Student: The target is a mercuric ion binding protein from Acetobacteraceae. How can a nanobody grip a site that mixes small polar residues, cysteines, hydrophobic side chains and arginines?

The target is MKPITRLAAALGLVLATGTMASAAEQMATLEVQNVSCVTCAPIVKRTLTRVPGVSRVAVTEGNGTATATVTFDTAKADVAALVQATTNAGFPSRAVQ

The starting nanobody is QVQLVESGGGLVQAGGSLRLSCAASGSISGAWAVGWYRQAPGKQRELVAVILRRGRRLYADSVEGRSTISSDNAKNTVYLQLSSLKPEDTAVYYCNALYKPYGNPRRFPSYWGQGTQVTVSS

Predicted complex (target, then binder):
Amino acid sequence: MKPITRLAAALGLVLATGTMASAAEQMATLEVQNVSCVTCAPIVKRTLTRVPGVSRVAVTEGNGTATATVTFDTAKADVAALVQATTNAGFPSRAVQ
Amino acid sequence: QVQLVESGGGLVQAGGSLRLSCAASGSISGAWAVGWYRQAPGKQRELVAVILRRGRRLYADSVEGRSTISSDNAKNTVYLQLSSLKPEDTAVYYCNALYKPYGNPRRFPSYWGQGTQVTVSS
Repeated sequence: MKPITRLAAALGLVLATGTMASAAEQMATLEVQNVSCVTCAPIVKRTLTRVPGVSRVAVTEGNGTATATVTFDTAKADVAALVQATTNAGFPSRAVQ
Repeated sequence: QVQLVESGGGLVQAGGSLRLSCAASGSISGAWAVGWYRQAPGKQRELVAVILRRGRRLYADSVEGRSTISSDNAKNTVYLQLSSLKPEDTAVYYCNALYKPYGNPRRFPSYWGQGTQVTVSS
């Protein structure tokens, strides 16, 4: 009896939490220029991670560029803020898609 | 070509502080980025702190709030002040200077120092 009751309460809390988190986040993909050195990708990643509202950054290097996939809270950030952050750090970028 | 020489490492107790210095043989005021990286045994080299063009400073999460990067352009020297040191800060600390030469090269030249050991004992 008690284990079933506790499981039902736990399920209710999980549903409420998950719904709020999913509604607020968005993913953007940026093409980032000037990624032409071994230290460049870490700098880009840190630059994006510090933008308020960003929760996840993945950076994949190419030839002189990188693709940054950024998950962020749309109440705190937008794509323009992400582009401005990398640009101000010396890595001009643009949104793709 | 730029040569970088780190100094200021050593053995320090947890909670202590160190100031690392990176002396460059050329101008650091023209660098695109100059800063500090570290490599602990068995780990990949990671960013610690960097000064970007126009003076913006970035810090790794692990040292933010207890480190300060600065430069003295007249001496071509970059400093990293570390405080509240922890055993997990034990690593070889490397200076790196990144330049973007005139034009649009496919690769930007960067230069590494030989490293200075920091050991934090409990």

Tutor: It needs to cover nonpolar surface while giving polar groups partners. All structures and outcomes here are computed, and none rests on a binding measurement. Numbering is sequential, without an antibody scheme.

At the start, the binder's CDR2 lies against target I43, R46 and A89, its CDR3 meets N34, S36 and C37, and its framework reaches T39, R46 and R50. Mutations are always in the binder.

Student: What happens with Y59D in CDR2 and R106L in CDR3?

Tutor: The modelled interface improves, making this the working design. Both positions keep their backbone hydrogen bonds, 59 to target R46 and 106 to S36. Leucine adds packing on target N63, while binder E64 loses its salt bridge to R50. The packing may help, but neither mutation is tested alone.

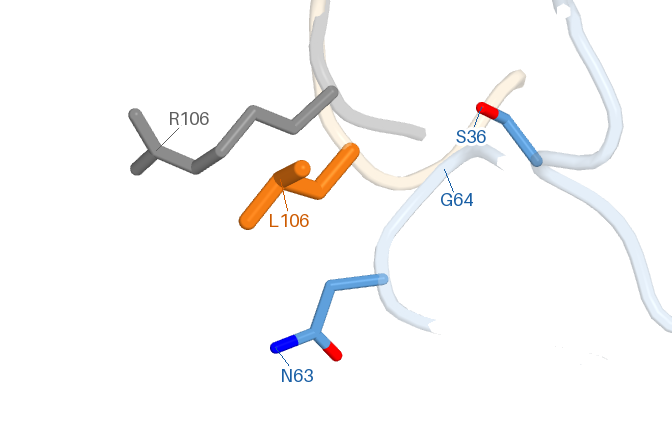
R106L near target S36, N63 and G64, with the old side chain gray, the new one orange and target residues blue. Each close-up shows one of several predicted models, with close polar atoms joined by dashes; only those that persist from model to model count as bonds in the text.

Student: And R53K with R56E, both in CDR2?

Tutor: Predicted affinity decreases sharply. Lysine loses arginine's packing on target A89 and G90. R56 lies against target N88 and hydrogen-bonds to its backbone, whereas glutamate pairs with R50 instead. Binder D59 also gains a salt bridge to R46, but these charge pairs apparently cannot offset the losses.

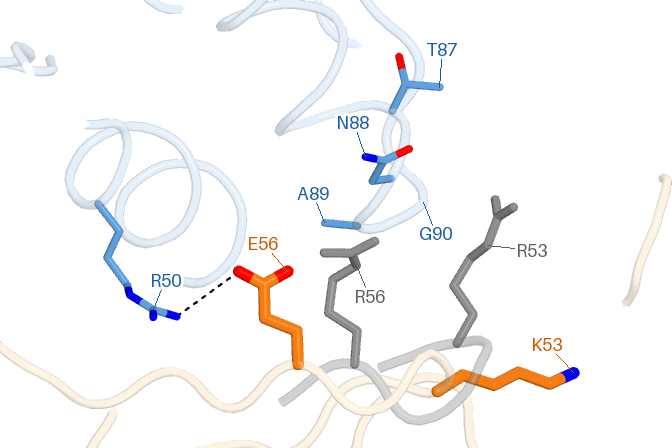
R56E and R53K near target R50, N88, A89 and G90.

Student: What about N96D in CDR3?

Tutor: It ranks worse than the working design. Asparagine only grazes target T39, and aspartate hydrogen-bonds to it. Perhaps removing water from the charged group costs more than the bond repays.

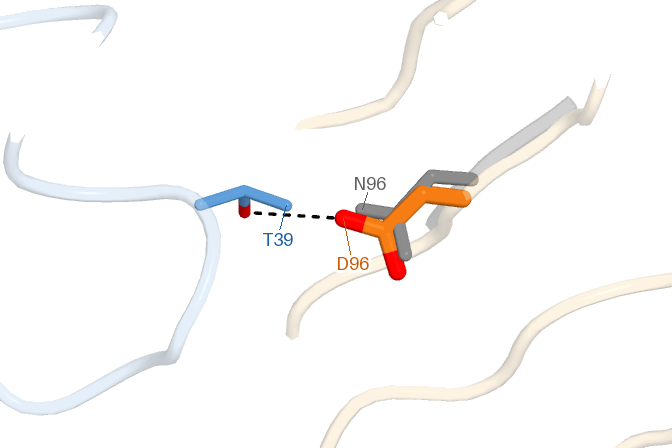
N96D beside target T39.

Student: N96T together with R107H, also in CDR3?

Tutor: That candidate scores far below the working design, with no reliable placement on the target. The original residues only brush target T39 and S36, so their contacts do not explain it.

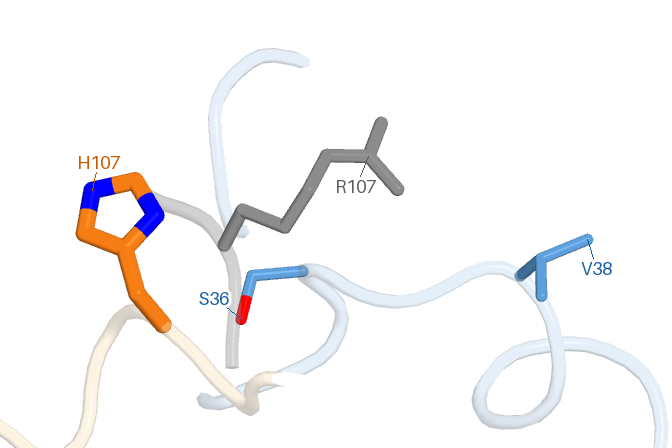
R107H near target S36 and V38.

Student: How does D59Y fare with R107D?

Tutor: It ranks far worse, and its binding position is again uncertain. Tyrosine at 59 already makes the backbone bond to target R46 in the starting design, so suspicion falls on the charge reversal at 107, though it is not isolated.

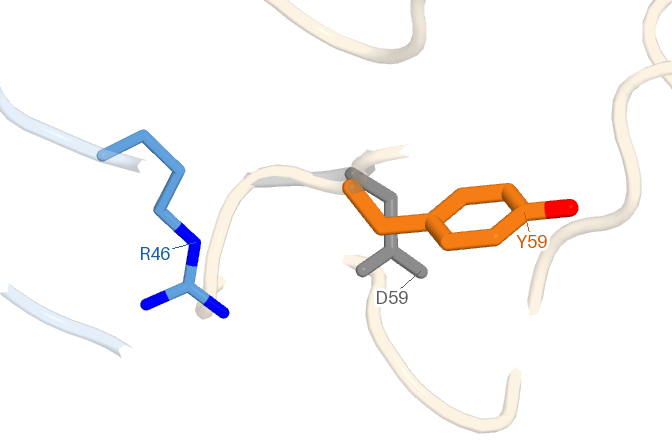
D59Y near target R46, with the variant laid onto the earlier design's pose.

Student: What do R56D and L58F do in CDR2?

Tutor: The modelled interface deteriorates greatly. Aspartate abandons target N88 for salt bridges with R46 and R50, and phenylalanine rests on P42 and R46 where leucine covers I43 and R46. The nanobody shifts: its Y37 gains hydrogen bonds, but L47 leaves target R46 and V50 leaves I43. Uncovering that hydrophobic patch is probably costly.

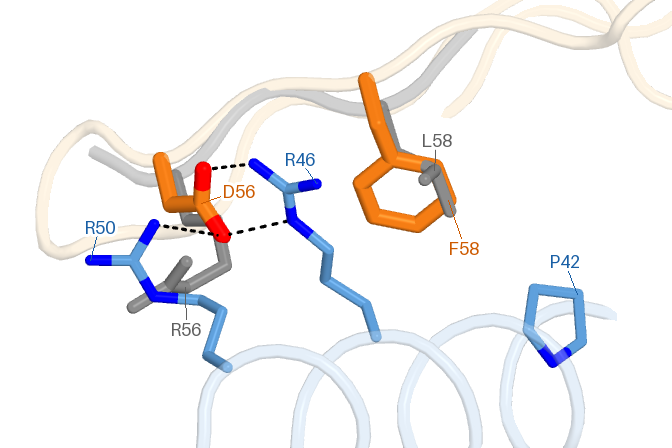
L58F and R56D near target P42, R46 and R50, with the old binder laid onto the new pose.

Student: And L98F in CDR3?

Tutor: This is predicted to diminish binding greatly. The ring keeps leucine's contact with target C37 and adds S36. Although binder K100 gains a hydrogen bond to N34, L106 loses its hold on S36 and N63, and F108 leaves N34. The extra bulk seems to displace the neighboring loop residues.

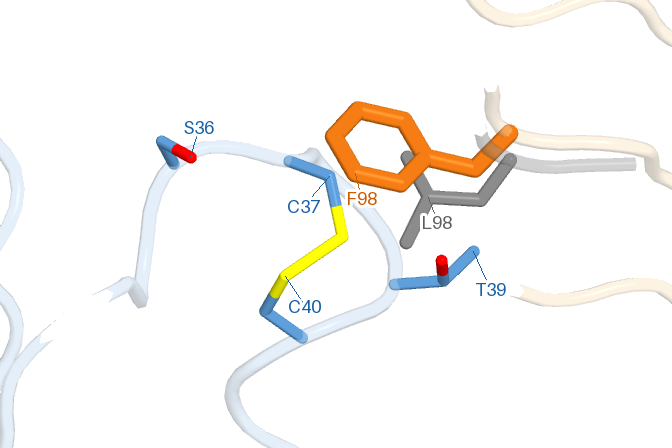
L98F near target S36, C37, T39 and C40.

Student: What comes of R53P?

Tutor: Predicted affinity increases, and it becomes the working design. Proline touches target A89 and G90 more lightly than arginine, so added contact is not the explanation. Its ring restricts the backbone and may hold CDR2 in a suitable shape.

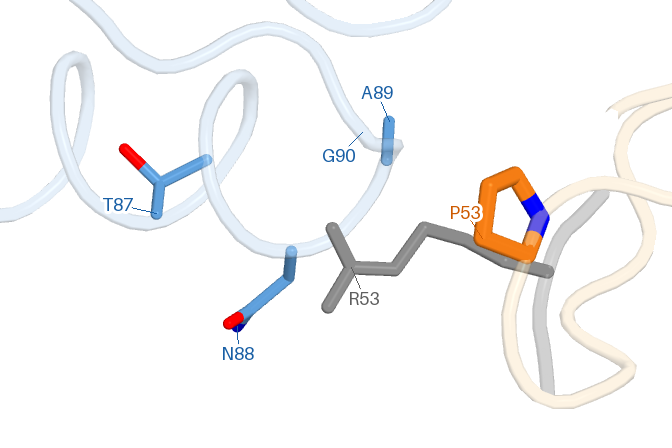
R53P near target N88, A89 and G90.

Student: How about R56I with F108S in CDR3?

Tutor: The pair scores far below the working design. Isoleucine still touches target N88 but cannot make arginine's hydrogen bond. Serine hydrogen-bonds to target S36, yet gives up phenylalanine's packing on N34 and S36 and its backbone pairing with S36. Either loss could matter.

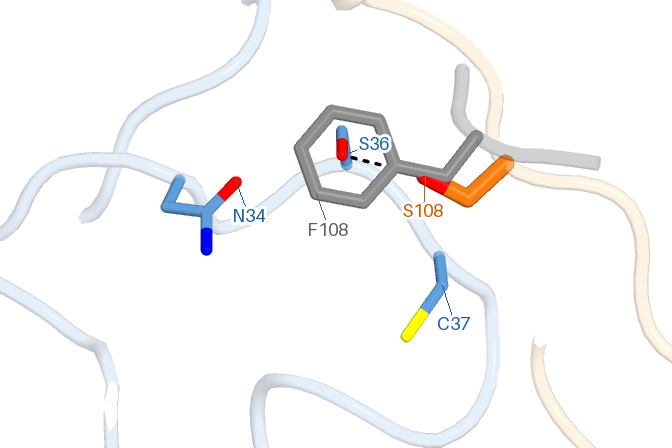
F108S near target N34, S36 and C37.

Student: D59E combined with L98D?

Tutor: Predicted affinity decreases steeply. Position 59 keeps its backbone bond to target R46. D98 stays on C37 and bonds to the T39 backbone, while binder W32 and F108 lose N34. A charge may be poorly suited to the spot leucine fills, though the glutamate could contribute too.

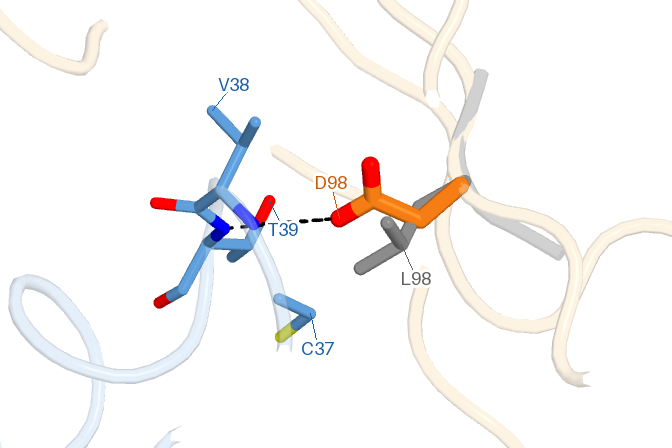
L98D near target C37, V38 and T39, with the old binder laid onto the new pose.

Student: What if V50G in CDR2 accompanies F108M?

Tutor: The candidate ranks far worse and has no dependable docked arrangement. Glycine removes the side chain covering target I43, and flexible methionine replaces the ring against N34 and S36. Both plausibly weaken the packing.

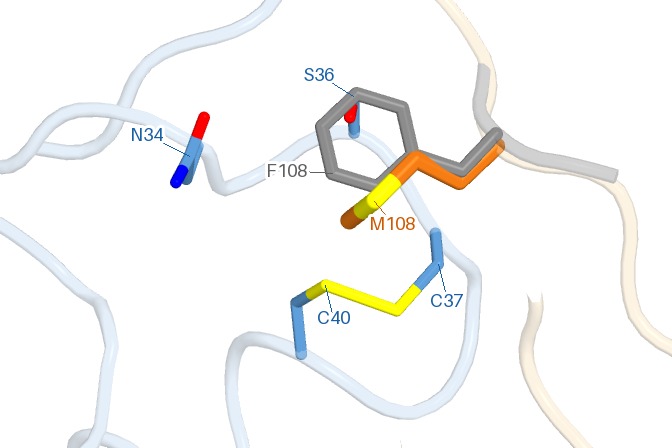
F108M near target N34, S36, C37 and C40.

Student: And R107I alone?

Tutor: It is predicted to diminish binding considerably. Both residues merely skim target S36, and binder W32 loses contact with N34, which hardly explains so large an effect. Every candidate replacing R107 fares badly, so arginine may support the loop's shape or supply useful charge.

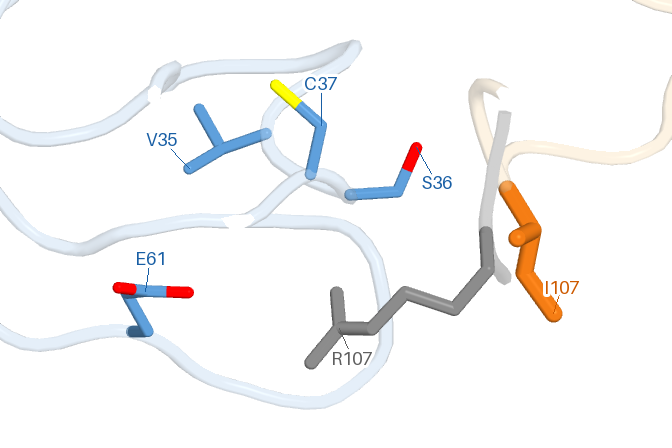
R107I near target V35, S36, C37 and E61.

Student: What about L52E in CDR2 with N96V?

Tutor: This scores far below the working design, with no trustworthy pose. Leucine sits on nonpolar target I43 and A89, likely a poor place for a carboxylate. Valine also removes the amide near T39, so the effects cannot be separated.

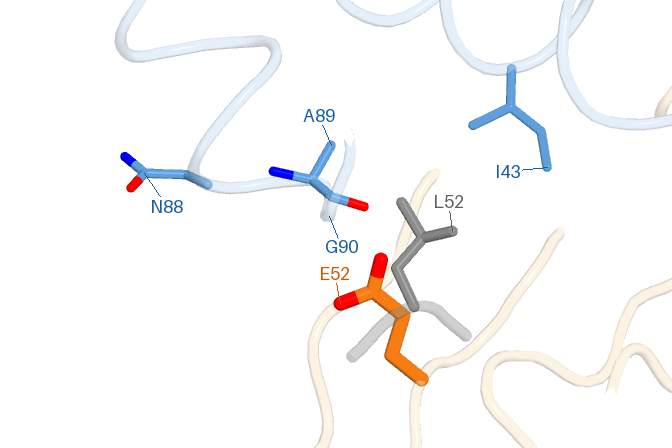
L52E near target I43, N88, A89 and G90, with the variant laid onto the earlier design's pose.

Student: How does F108V do?

Tutor: The modelled interface deteriorates severely. Valine still touches target S36, but the N34 packing and backbone pairing with S36 disappear, and binder W32 also leaves N34. Being hydrophobic is apparently not enough here.

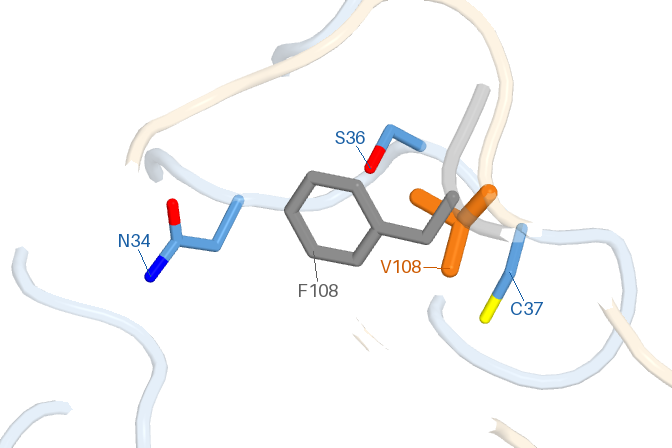
F108V near target N34, S36 and C37.

Student: And N96S with F108Y?

Tutor: Predicted affinity decreases greatly. Serine, like asparagine, scarcely reaches target T39. Tyrosine keeps the packing and backbone pairing with S36 but loses N34, as does binder W32, and P105 loses a backbone bond to S36. The added hydroxyl may fit badly, although serine could share responsibility.

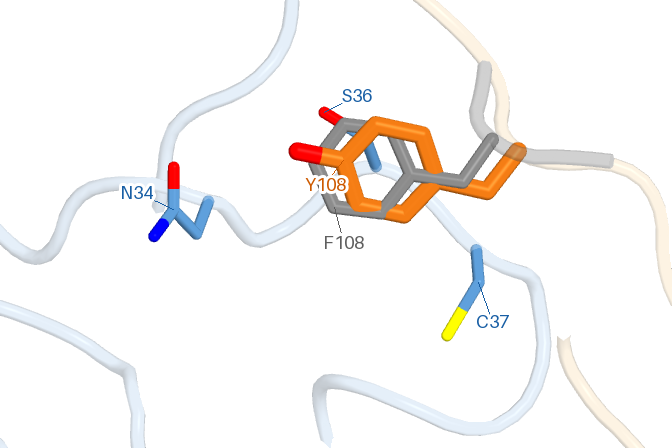
F108Y near target N34, S36 and C37.

Student: What happens with W32F in CDR1 and L98V?

Tutor: The pair is predicted to boost binding and becomes the working design. Phenylalanine keeps tryptophan's packing on target G90 and F91 while releasing N34, and valine stays on C37. Binder K100 now rests on N34, and N96 hydrogen-bonds to T39. Smaller side chains may let the loops settle closer, but neither earns separate credit.

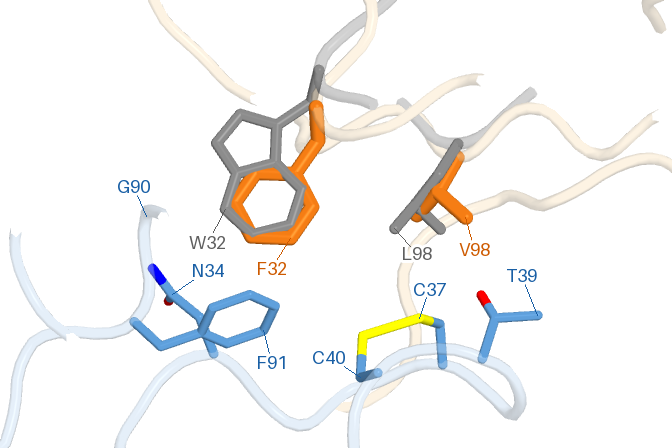
W32F and L98V near target N34, C37, T39, G90 and F91.

Student: Which design is best overall?

Tutor: That last one, carrying W32F, R53P, Y59D, L98V and R106L. It ranks far better than the start, with a confidently predicted interface.

Its sequence is QVQLVESGGGLVQAGGSLRLSCAASGSISGAFAVGWYRQAPGKQRELVAVILPRGRRLDADSVEGRSTISSDNAKNTVYLQLSSLKPEDTAVYYCNAVYKPYGNPLRFPSYWGQGTQVTVSS

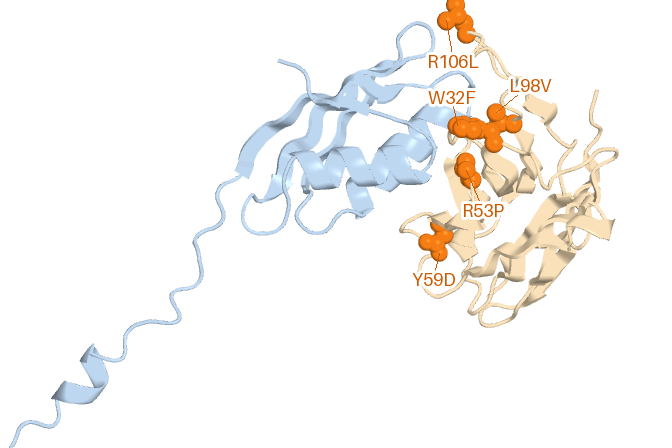
The final complex, with the target pale blue, the binder pale orange and side chains differing from the start as orange spheres.

Student: So what does this target want from a binder?

Tutor: The predictions favor hydrophobic cover for target I43 and A89 from binder V50, L52 and L58, with proline at 53 and arginine at 56 reaching the N88 backbone. Binder F32 covers target G90 and F91, Y37 and W112 flank T39, and L47, D59 and E64 engage R46.

In CDR3, they favor neutral asparagine at 96, a compact aliphatic residue at 98 against target C37, and arginine at 107. Binder L106 and F108 hold target S36 through backbone bonds, with phenylalanine also covering N34.

They argue against bulk at 98, replacing R107 or F108, putting acids on nonpolar patches, and trading packing for salt bridges to the target's arginines, though several of these lessons rest on paired mutations.